Scientist: The target is ubiquitin-related modifier 1 homolog, from an arthropod: MGTPELKIILEFSAGAELLFGNIKRRELALDGNQKWTIANLLKWMHANILTERPELFLQGDTVRPGILVLINDTDWELLGELDYELQPNDNVLFISTLHGG

The binder is an antibody Fv, starting as: VH: EVQLLESGGGVVQPGGSLRLSCAASGFISSKDLMNWVRQAPGRGLEWVSAIRQDVGRTYYADSVKGRFTISRDNSKNTLYLQMNSLRAEDTAVYYCAKDELLQHGKIKSKSLAYWGQGTLVTVSS VL: DIVMTQSPLSLPVTPGEPASISCRSSQSVLLNPGNNLLDWYLQKPGQSPQLLIYLASNRLSGVPDRFSGSGSGTDFTLKISRVEAEDVGVYYCMQFNKFPLTFGQGTRLEIK

Predicted starting complex, target first:
């Protein structure tokens, strides 16, 4: 058995993409042998793809208050936020709700 | 065990105001979603508003936006609904409801697991 | 807003017979394969609503196994295999996919 992959989609809109090189959509292949929650996805993103101005995206261990998080178009507020466990082909959309995200 | 008790209902004229309270006993996490759900006489359930305590995020049904304000006093373990500019269509039993994050397999989702007994608001001239 | 439509709105049932309640949503409430953000509630006469089924098909602890939920996407069914007198009340489906949270109109189950 090779290393399985957990494939997910990150999307960014309303200015959030500016913090990620203006790339609105990224397809990720995460290590499938690891449990992936939104919490450790955010840590991975901080370490791997959020190289400038992390304070505009993160506050402590979570997104800043002006960032909406949708998981397959569902507000993460309904799904346990940081504790949501990612599933294959999940779409995680980050939306800046403040002007100039 | 979580218990919820609503109060503050009564009779008010159109255009009037009322403040509902929901006293909670038992453990309430600051991450819980506290909700108001109403039921007009002989009618079905309508979700009205929710608040998440730790970040102060609030949500409203379109029918009440700008007129109702949800809030919470953590020191008193009490949820409030300030209702202004009341209309006849706001007549209902108002329930306080708390979510619980329920799990099946790897998925968690919120469901309205705890309900109070309701308080009646009548808007009538 | 996601509109939830229940059928039938009134359901008279002979005790011991099965009952079936349909709920349809105007948009999919599927989160990902196998996981639908849909609850079922029962409001017994004179009582507050109580949760029966979460994630479309999972009985809350203490709910009798004669209750079962099924469906996916936009079409959902609550079944009671043998209706008992204590099952009388109004049944509501509710979606937790998007704010505002929305309920079906309710199905009144009665003993005839």
């Amino acid at each position: 058995m090779g290393t399985p992959e957990l494939k997910i989609i990150l999307e960014f809109s309303a200015g959030a993409e500016l913090l990620f090189g203006n790339i609105k959509r990224r397809e990720l292949a995460l290590d499938g042998n690891q449990k992936w929650t939104i919490a450790n996805l955010l840590k991975w993103m901080h370490a791997n793809i959020l190289t400038e101005r992390p304070e505009l995206f993160l506050q402590g261990d979570t997104v800043r208050p002006g960032i909406l998080v949708l998981i397959n178009d569902t507000d993460w507020e309904l799904l346990g936020e940081l504790d949501y466990e990612l599933q294959p082909n999940d779409n995680v959309l980050f939306i800046s709700t403040l002007h100039g995200g | 065990e979580v218990q919820l008790l609503e109060s503050g209902g009564g009779v008010v004229q159109p255009g009037g105001s009322l403040r509902l309270s929901c006293a909670a006993s038992g453990f309430i996490s600051s991450k819980d979603l506290m909700n108001w759900v109403r039921q007009a006489p002989g009618r079905g359930l309508e979700w009205v508003s929710a608040i998440r305590q730790d970040v102060g995020r609030t949500y409203y049904a379109d029918s009440v936006k700008g007129r109702f304000t949800i809030s919470r006093d953590n020191s008193k373990n009490t949820l409030y609904l300030q209702m202004n500019s009341l209309r006849a269509e706001d007549t209902a039993v108002y329930y306080c409801a708390k979510d619980e994050l329920l799990q099946h397999g790897k998925i968690k989702s919120k469901s309205l697991a705890y309900w109070g007994q309701g308080t009646l608001v009548t808007v009538s001239s | 807003d996601i509109v939830m439509t229940q059928s039938p709105l009134s359901l008279p049932v002979t005790p011991g017979e099965p009952a079936s309640i349909s709920c349809r949503s105007s948009q999919s409430v599927l989160l990902n394969p196998g996981n639908n953000l849909l609850d079922w509630y029962l409001q017994k006469p004179g009582q507050s609503p109580q949760l029966l089924i979460y994630l479309a098909s999972n009985r809350l602890s203490g709910v009798p196994d004669r209750f079962s939920g099924s469906g996916s996407g936009t079409d959902f069914t609550l079944k009671i295999s043998r209706v008992e007198a204590e099952d009388v009340g109004v049944y509501y489906c509710m979606q937790f996919n998007k704010f505002p949270l929305t309920f079906g109109q309710g199905t009144r189950l009665e003993i005839k």

How does it sit?

Colleague: The structures and outcomes here are all computed, so experiments might show something different. H: and L: mark the heavy and light chains, each numbered sequentially, and unprefixed residues are the target's.

The Fv covers a hydrophobic patch, Leu78 and Leu79, surrounded by acidic residues. L:Leu31, L:Leu37, L:Phe99 and L:Leu101 meet the patch, while H:Arg52 forms salt bridges with Glu77 and Glu81. CDR-H3 reaches from Glu77 to Gln87.

Scientist: What does H:p.Leu101Ile do?

Colleague: This CDR-H3 leucine rests against Gly80. The edit is predicted to weaken binding greatly. Isoleucine finds no steady contact, probably because branching nearer the backbone fits poorly against the surface that glycine leaves open.

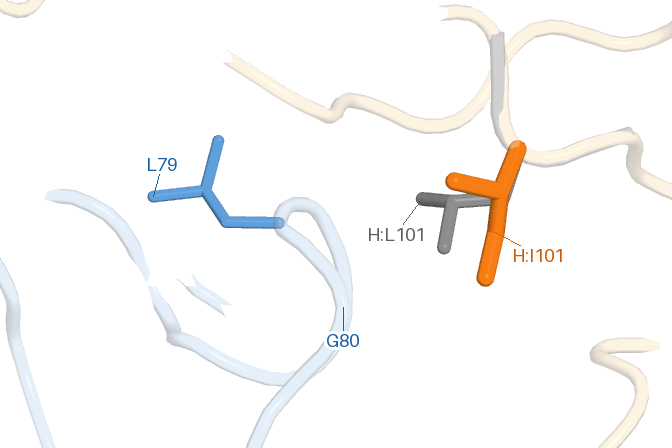
H:p.Leu101Ile beside Leu79 and Gly80, with the old side chain gray, the new one orange and target residues blue. These views use one predicted model apiece and draw its polar contacts as dashes; the discussion ignores those that don't recur across predictions.

Scientist: And H:p.Lys108Arg, in the same loop?

Colleague: The lysine only grazes Leu79 and Asp83. The variant underperforms in silico. Arginine stays peripheral, and although Glu77 gains contacts elsewhere, L:Asn32 loses its hydrogen bond to Asp90, which may explain the cost.

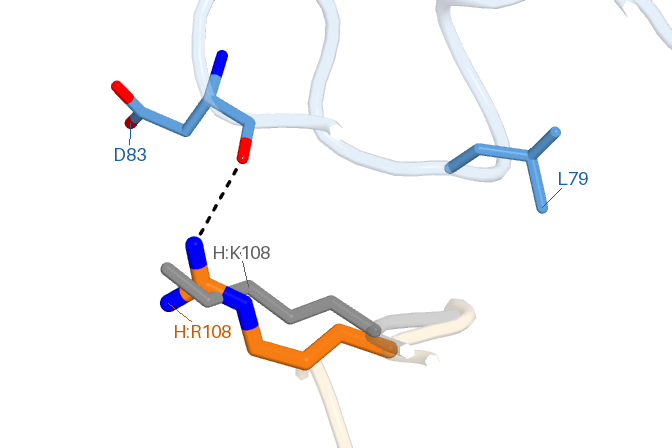
H:p.Lys108Arg with Leu79 and Asp83.

Scientist: What about L:p.Asn32Leu?

Colleague: This CDR-L1 asparagine hydrogen-bonds to Tyr84 and Asp90 and lies against Gln87. The modelled interaction gets much weaker. Leucine still touches Gln87, but its side chain cannot hydrogen-bond. That loss apparently outweighs a new salt bridge between H:Arg57 and Glu77.

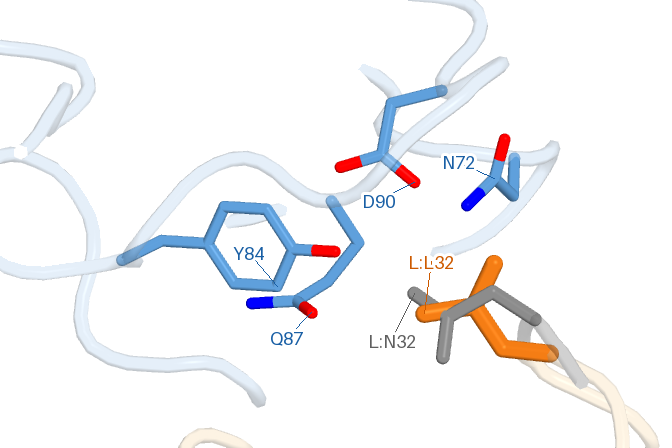
L:p.Asn32Leu among Asn72, Tyr84, Gln87 and Asp90.

Scientist: How does L:p.Phe99Pro fare?

Colleague: The CDR-L3 ring sits against Asp75 and Leu78. This edit is predicted to be very harmful, and the Fv cannot be placed with confidence. Proline may distort the loop, though there are no reliable contacts to judge from.

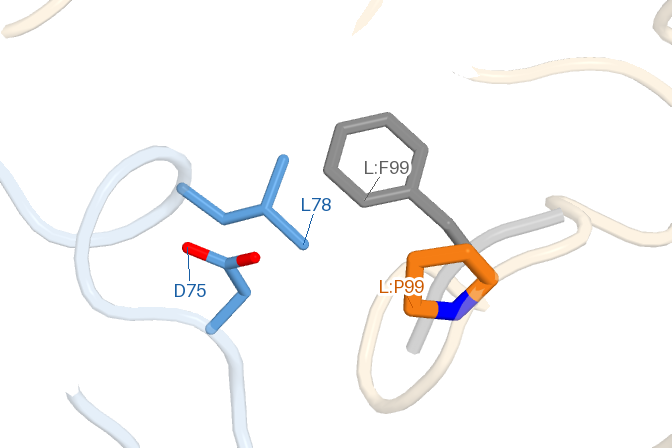
L:p.Phe99Pro with Asp75 and Leu78.

Scientist: What if H:p.Arg57Thr comes with L:p.Lys98Arg?

Colleague: The CDR-H2 arginine skims Pro65, Glu77 and nearby residues, and the CDR-L3 lysine leans on Asp73. Together the edits are predicted to be harmless. Threonine has no lasting contact, while L:Arg98 hydrogen-bonds to the Asp73 backbone. Gains and losses may cancel, but the individual effects are unknown. The starting Fv remains the working design.

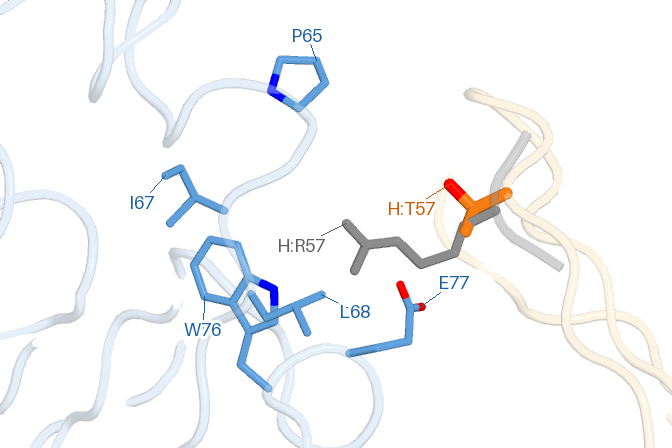
H:p.Arg57Thr near Pro65, Ile67, Leu68, Trp76 and Glu77.

Scientist: What happens with L:p.Asn97Thr?

Colleague: This CDR-L3 asparagine hydrogen-bonds to Thr74 through both backbone and side chain. Predicted binding is about unchanged, and the edit is not kept. Threonine only brushes Thr74 and its surroundings, suggesting those bonds add little overall.

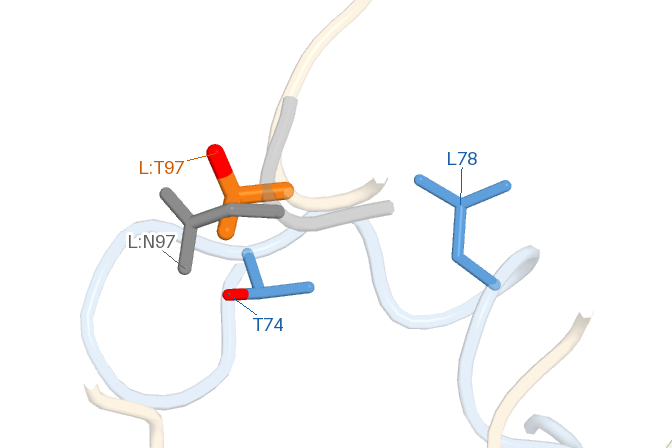
L:p.Asn97Thr with Thr74 and Leu78.

Scientist: And L:p.Leu31Thr?

Colleague: This CDR-L1 leucine nestles against Ile71 and Leu79, with its backbone hydrogen-bonded to Asn72. The variant underperforms badly in silico. Threonine hardly reaches Asn72 and Thr74, and binder contacts with Tyr84 and Asp90 are lost elsewhere. It is probably too short and polar to cover the hydrophobic surface.

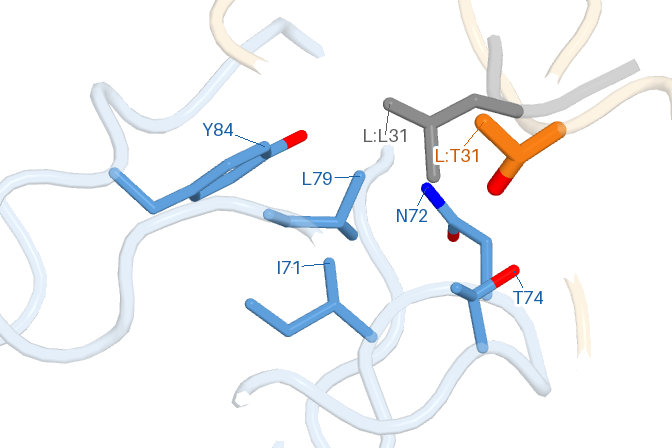
L:p.Leu31Thr among Ile71, Asn72, Thr74, Leu79 and Tyr84.

Scientist: What does H:p.Lys106Pro do?

Colleague: This CDR-H3 lysine forms a salt bridge with Glu85. The edit is predicted to strengthen binding and enters the working design. Proline gives up the charge pair but lies against both Glu85 and Gln87. That fit, perhaps with a stiffer loop, seems to outweigh both the lost bridge and H:Asp54 approaching the like-charged Glu81.

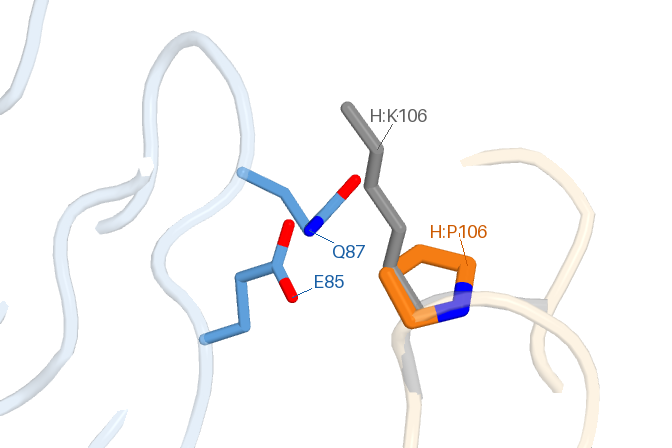
H:p.Lys106Pro beside Glu85 and Gln87.

Scientist: On that background, what about L:p.Asn97Ser?

Colleague: The asparagine still bonds to Thr74 through backbone and side chain. The modelled interaction holds about level, so the working design stays. Serine retains only the backbone bond, again suggesting that the amide is dispensable.

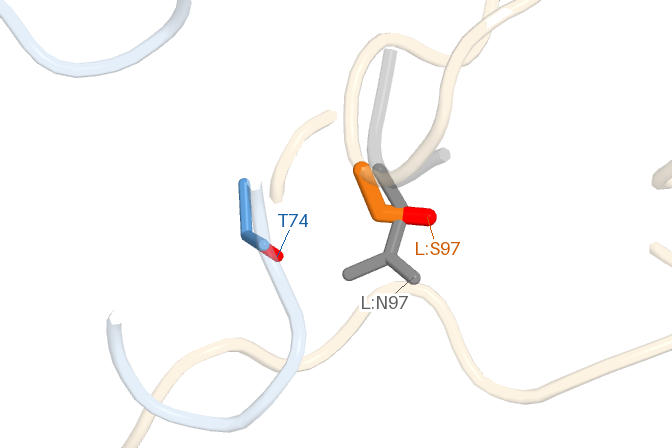
L:p.Asn97Ser beside Thr74.

Scientist: How does L:p.Leu31Arg fare?

Colleague: Here the leucine touches Leu79 and Tyr84, with its backbone bonded to Asn72. Binding is predicted to weaken sharply, and no dependable pose emerges. A long, charged side chain probably suits this hydrophobic spot poorly.

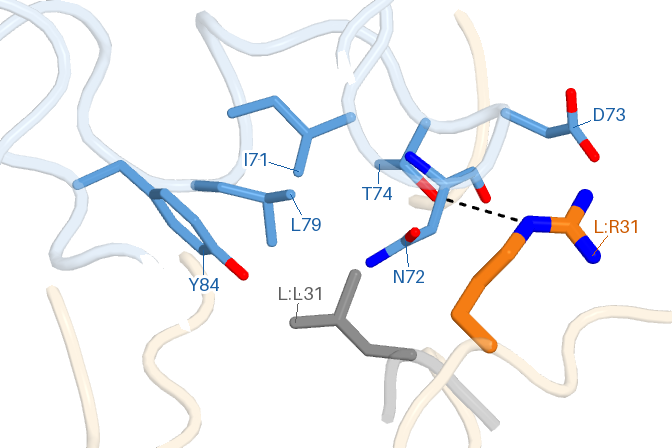
L:p.Leu31Arg with Ile71, Asn72, Asp73, Thr74, Leu79 and Tyr84.

Scientist: And H:p.Lys110Tyr?

Colleague: This CDR-H3 lysine lies along Glu77 and Leu78 in the target's helix. The modelled interaction gets far weaker. Tyrosine touches both, adds Gly80 and makes a backbone hydrogen bond with Leu78, so the contacts don't explain the result. Losing positive charge beside Glu77 may matter.

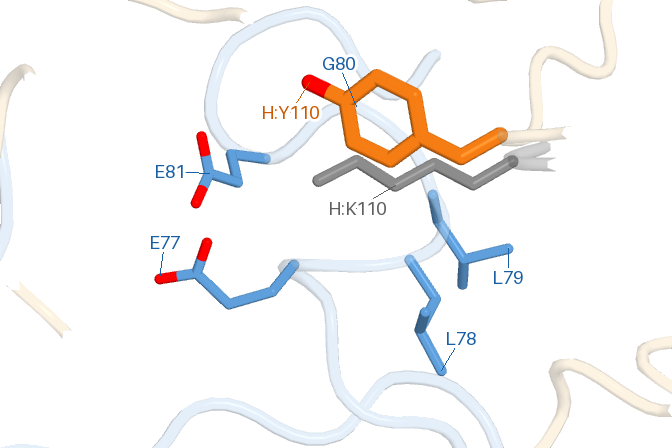
H:p.Lys110Tyr beside the stretch from Glu77 to Glu81.

Scientist: What happens with L:p.Phe99Leu?

Colleague: The ring currently rests on Leu78. The edit is predicted to be harmless, though it is not carried forward. Leucine makes no persistent contact, while H:Lys31 gains a salt bridge with Glu81. The ring looks dispensable, so proline's problem is more likely its effect on the backbone.

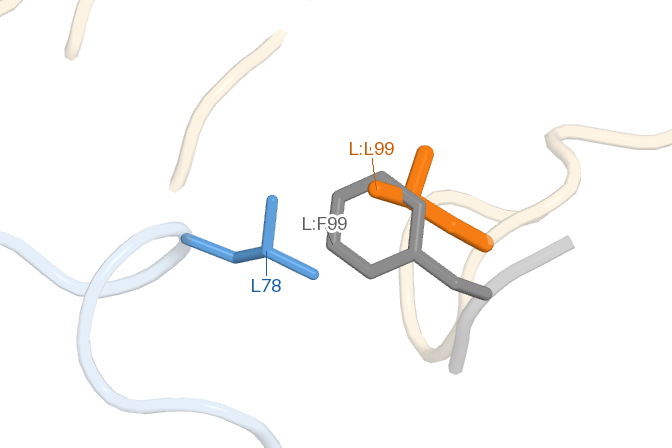
L:p.Phe99Leu beside Leu78.

Scientist: What about H:p.Ser109Ala together with L:p.Phe96Leu?

Colleague: The CDR-H3 serine grazes Leu78 and Leu79, and the CDR-L3 phenylalanine presses on Leu78. This variant outperforms the working design in silico and replaces it. Both new residues touch Leu78 only lightly, but Glu77 gains a salt bridge from H:Lys110 and contact with L:Phe99, and H:Asp54 no longer sits close to Glu81. Smaller side chains may let the loops settle, though neither edit can be credited alone.

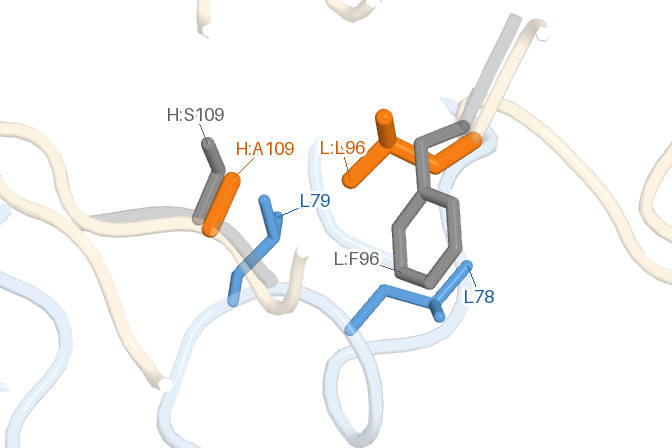
L:p.Phe96Leu and H:p.Ser109Ala with Leu78 and Leu79.

Scientist: And L:p.Leu31Glu with L:p.Phe99Tyr?

Colleague: The leucine meets Leu79 and bonds to Asn72 through its backbone, while the phenylalanine contacts Asp75, Glu77 and Leu78. The pair is predicted to be very harmful. Glutamate keeps the leucine's contacts and adds hydrogen bonds to Asn72 and Thr74, whereas tyrosine loses Glu77. Burying a negative charge against an acidic target may cost more than those bonds return. That fits the other L:Leu31 variants, but tyrosine could share the blame.

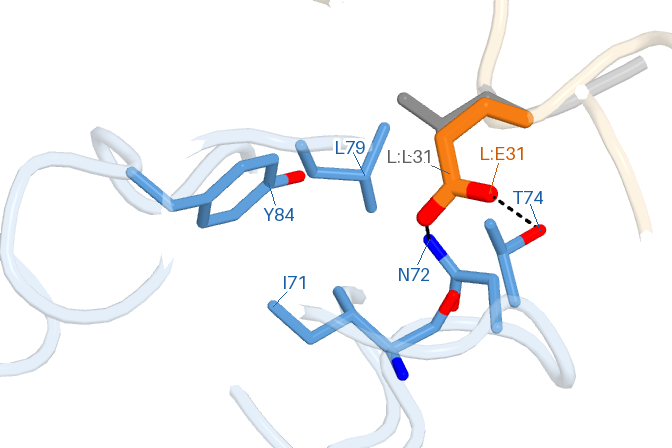
L:p.Leu31Glu among Ile71, Asn72, Thr74, Leu79 and Tyr84.

Scientist: What does H:p.Ile28Thr do?

Colleague: This CDR-H1 isoleucine has no stable contact with the target. The variant performs about the same in silico and is not kept. Threonine makes none either, which is probably why.

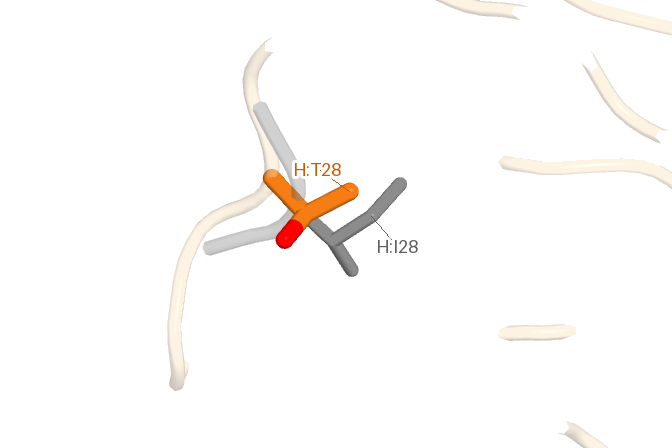
H:p.Ile28Thr, with no target residue close enough to draw.

Scientist: How does H:p.Arg57Ile with L:p.Leu96Ile fare?

Colleague: The arginine now forms salt bridges with Glu77 and Glu81, while the leucine brushes Thr74 and Leu78. The modelled interaction gets much weaker, with no trustworthy pose. Removing this arginine is tolerated in the earlier pair, where it lacks those bridges, so it may have grown more important. The branching of either isoleucine could also be responsible.

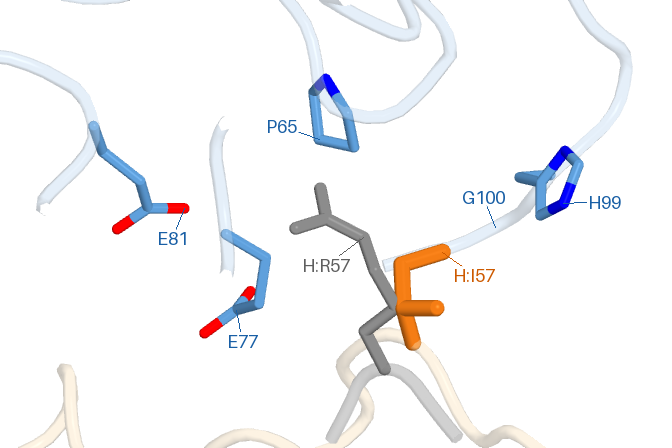
H:p.Arg57Ile laid onto the earlier design's pose, with Pro65, Glu77, Glu81, His99 and Gly100.

Scientist: Which design is best overall?

Colleague: The one carrying H:p.Lys106Pro, H:p.Ser109Ala and L:p.Phe96Leu, which far outperforms the start in silico and has a confidently predicted interface: VH: EVQLLESGGGVVQPGGSLRLSCAASGFISSKDLMNWVRQAPGRGLEWVSAIRQDVGRTYYADSVKGRFTISRDNSKNTLYLQMNSLRAEDTAVYYCAKDELLQHGPIKAKSLAYWGQGTLVTVSS VL: DIVMTQSPLSLPVTPGEPASISCRSSQSVLLNPGNNLLDWYLQKPGQSPQLLIYLASNRLSGVPDRFSGSGSGTDFTLKISRVEAEDVGVYYCMQLNKFPLTFGQGTRLEIK

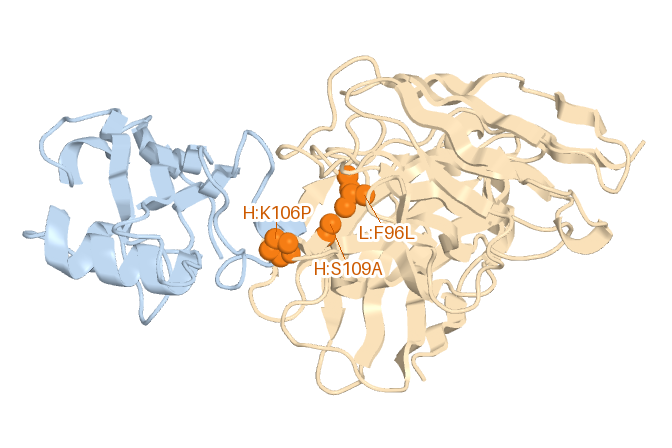
The final complex, with the target pale blue, the binder pale orange and side chains that differ from the start as orange spheres.

Scientist: So what does this target want from a binder?

Colleague: The predictions favor closely fitted hydrophobic contacts, with L:Leu31 against Leu79 and H:Leu101 against Gly80. They favor positive charge facing Glu77 and Glu81, supplied by H:Arg52, H:Arg57 and H:Lys110, though only the lysine is edited on its own. At the edge, they favor a polar L:Asn32 bonding to Tyr84 and Asp90, and a compact H:Pro106 against Glu85 and Gln87. Near Leu78, the smaller H:Ala109 and L:Leu96 are preferred as a pair.

There is latitude at H:Ile28 and L:Asn97, and L:Phe99 accepts leucine. The predictions argue against proline in place of L:Phe99, polar or charged replacements for L:Leu31, a hydrophobic replacement for L:Asn32 and an aromatic one for H:Lys110. Even conservative edits need care, since isoleucine for H:Leu101 and arginine for H:Lys108 are both predicted to weaken binding.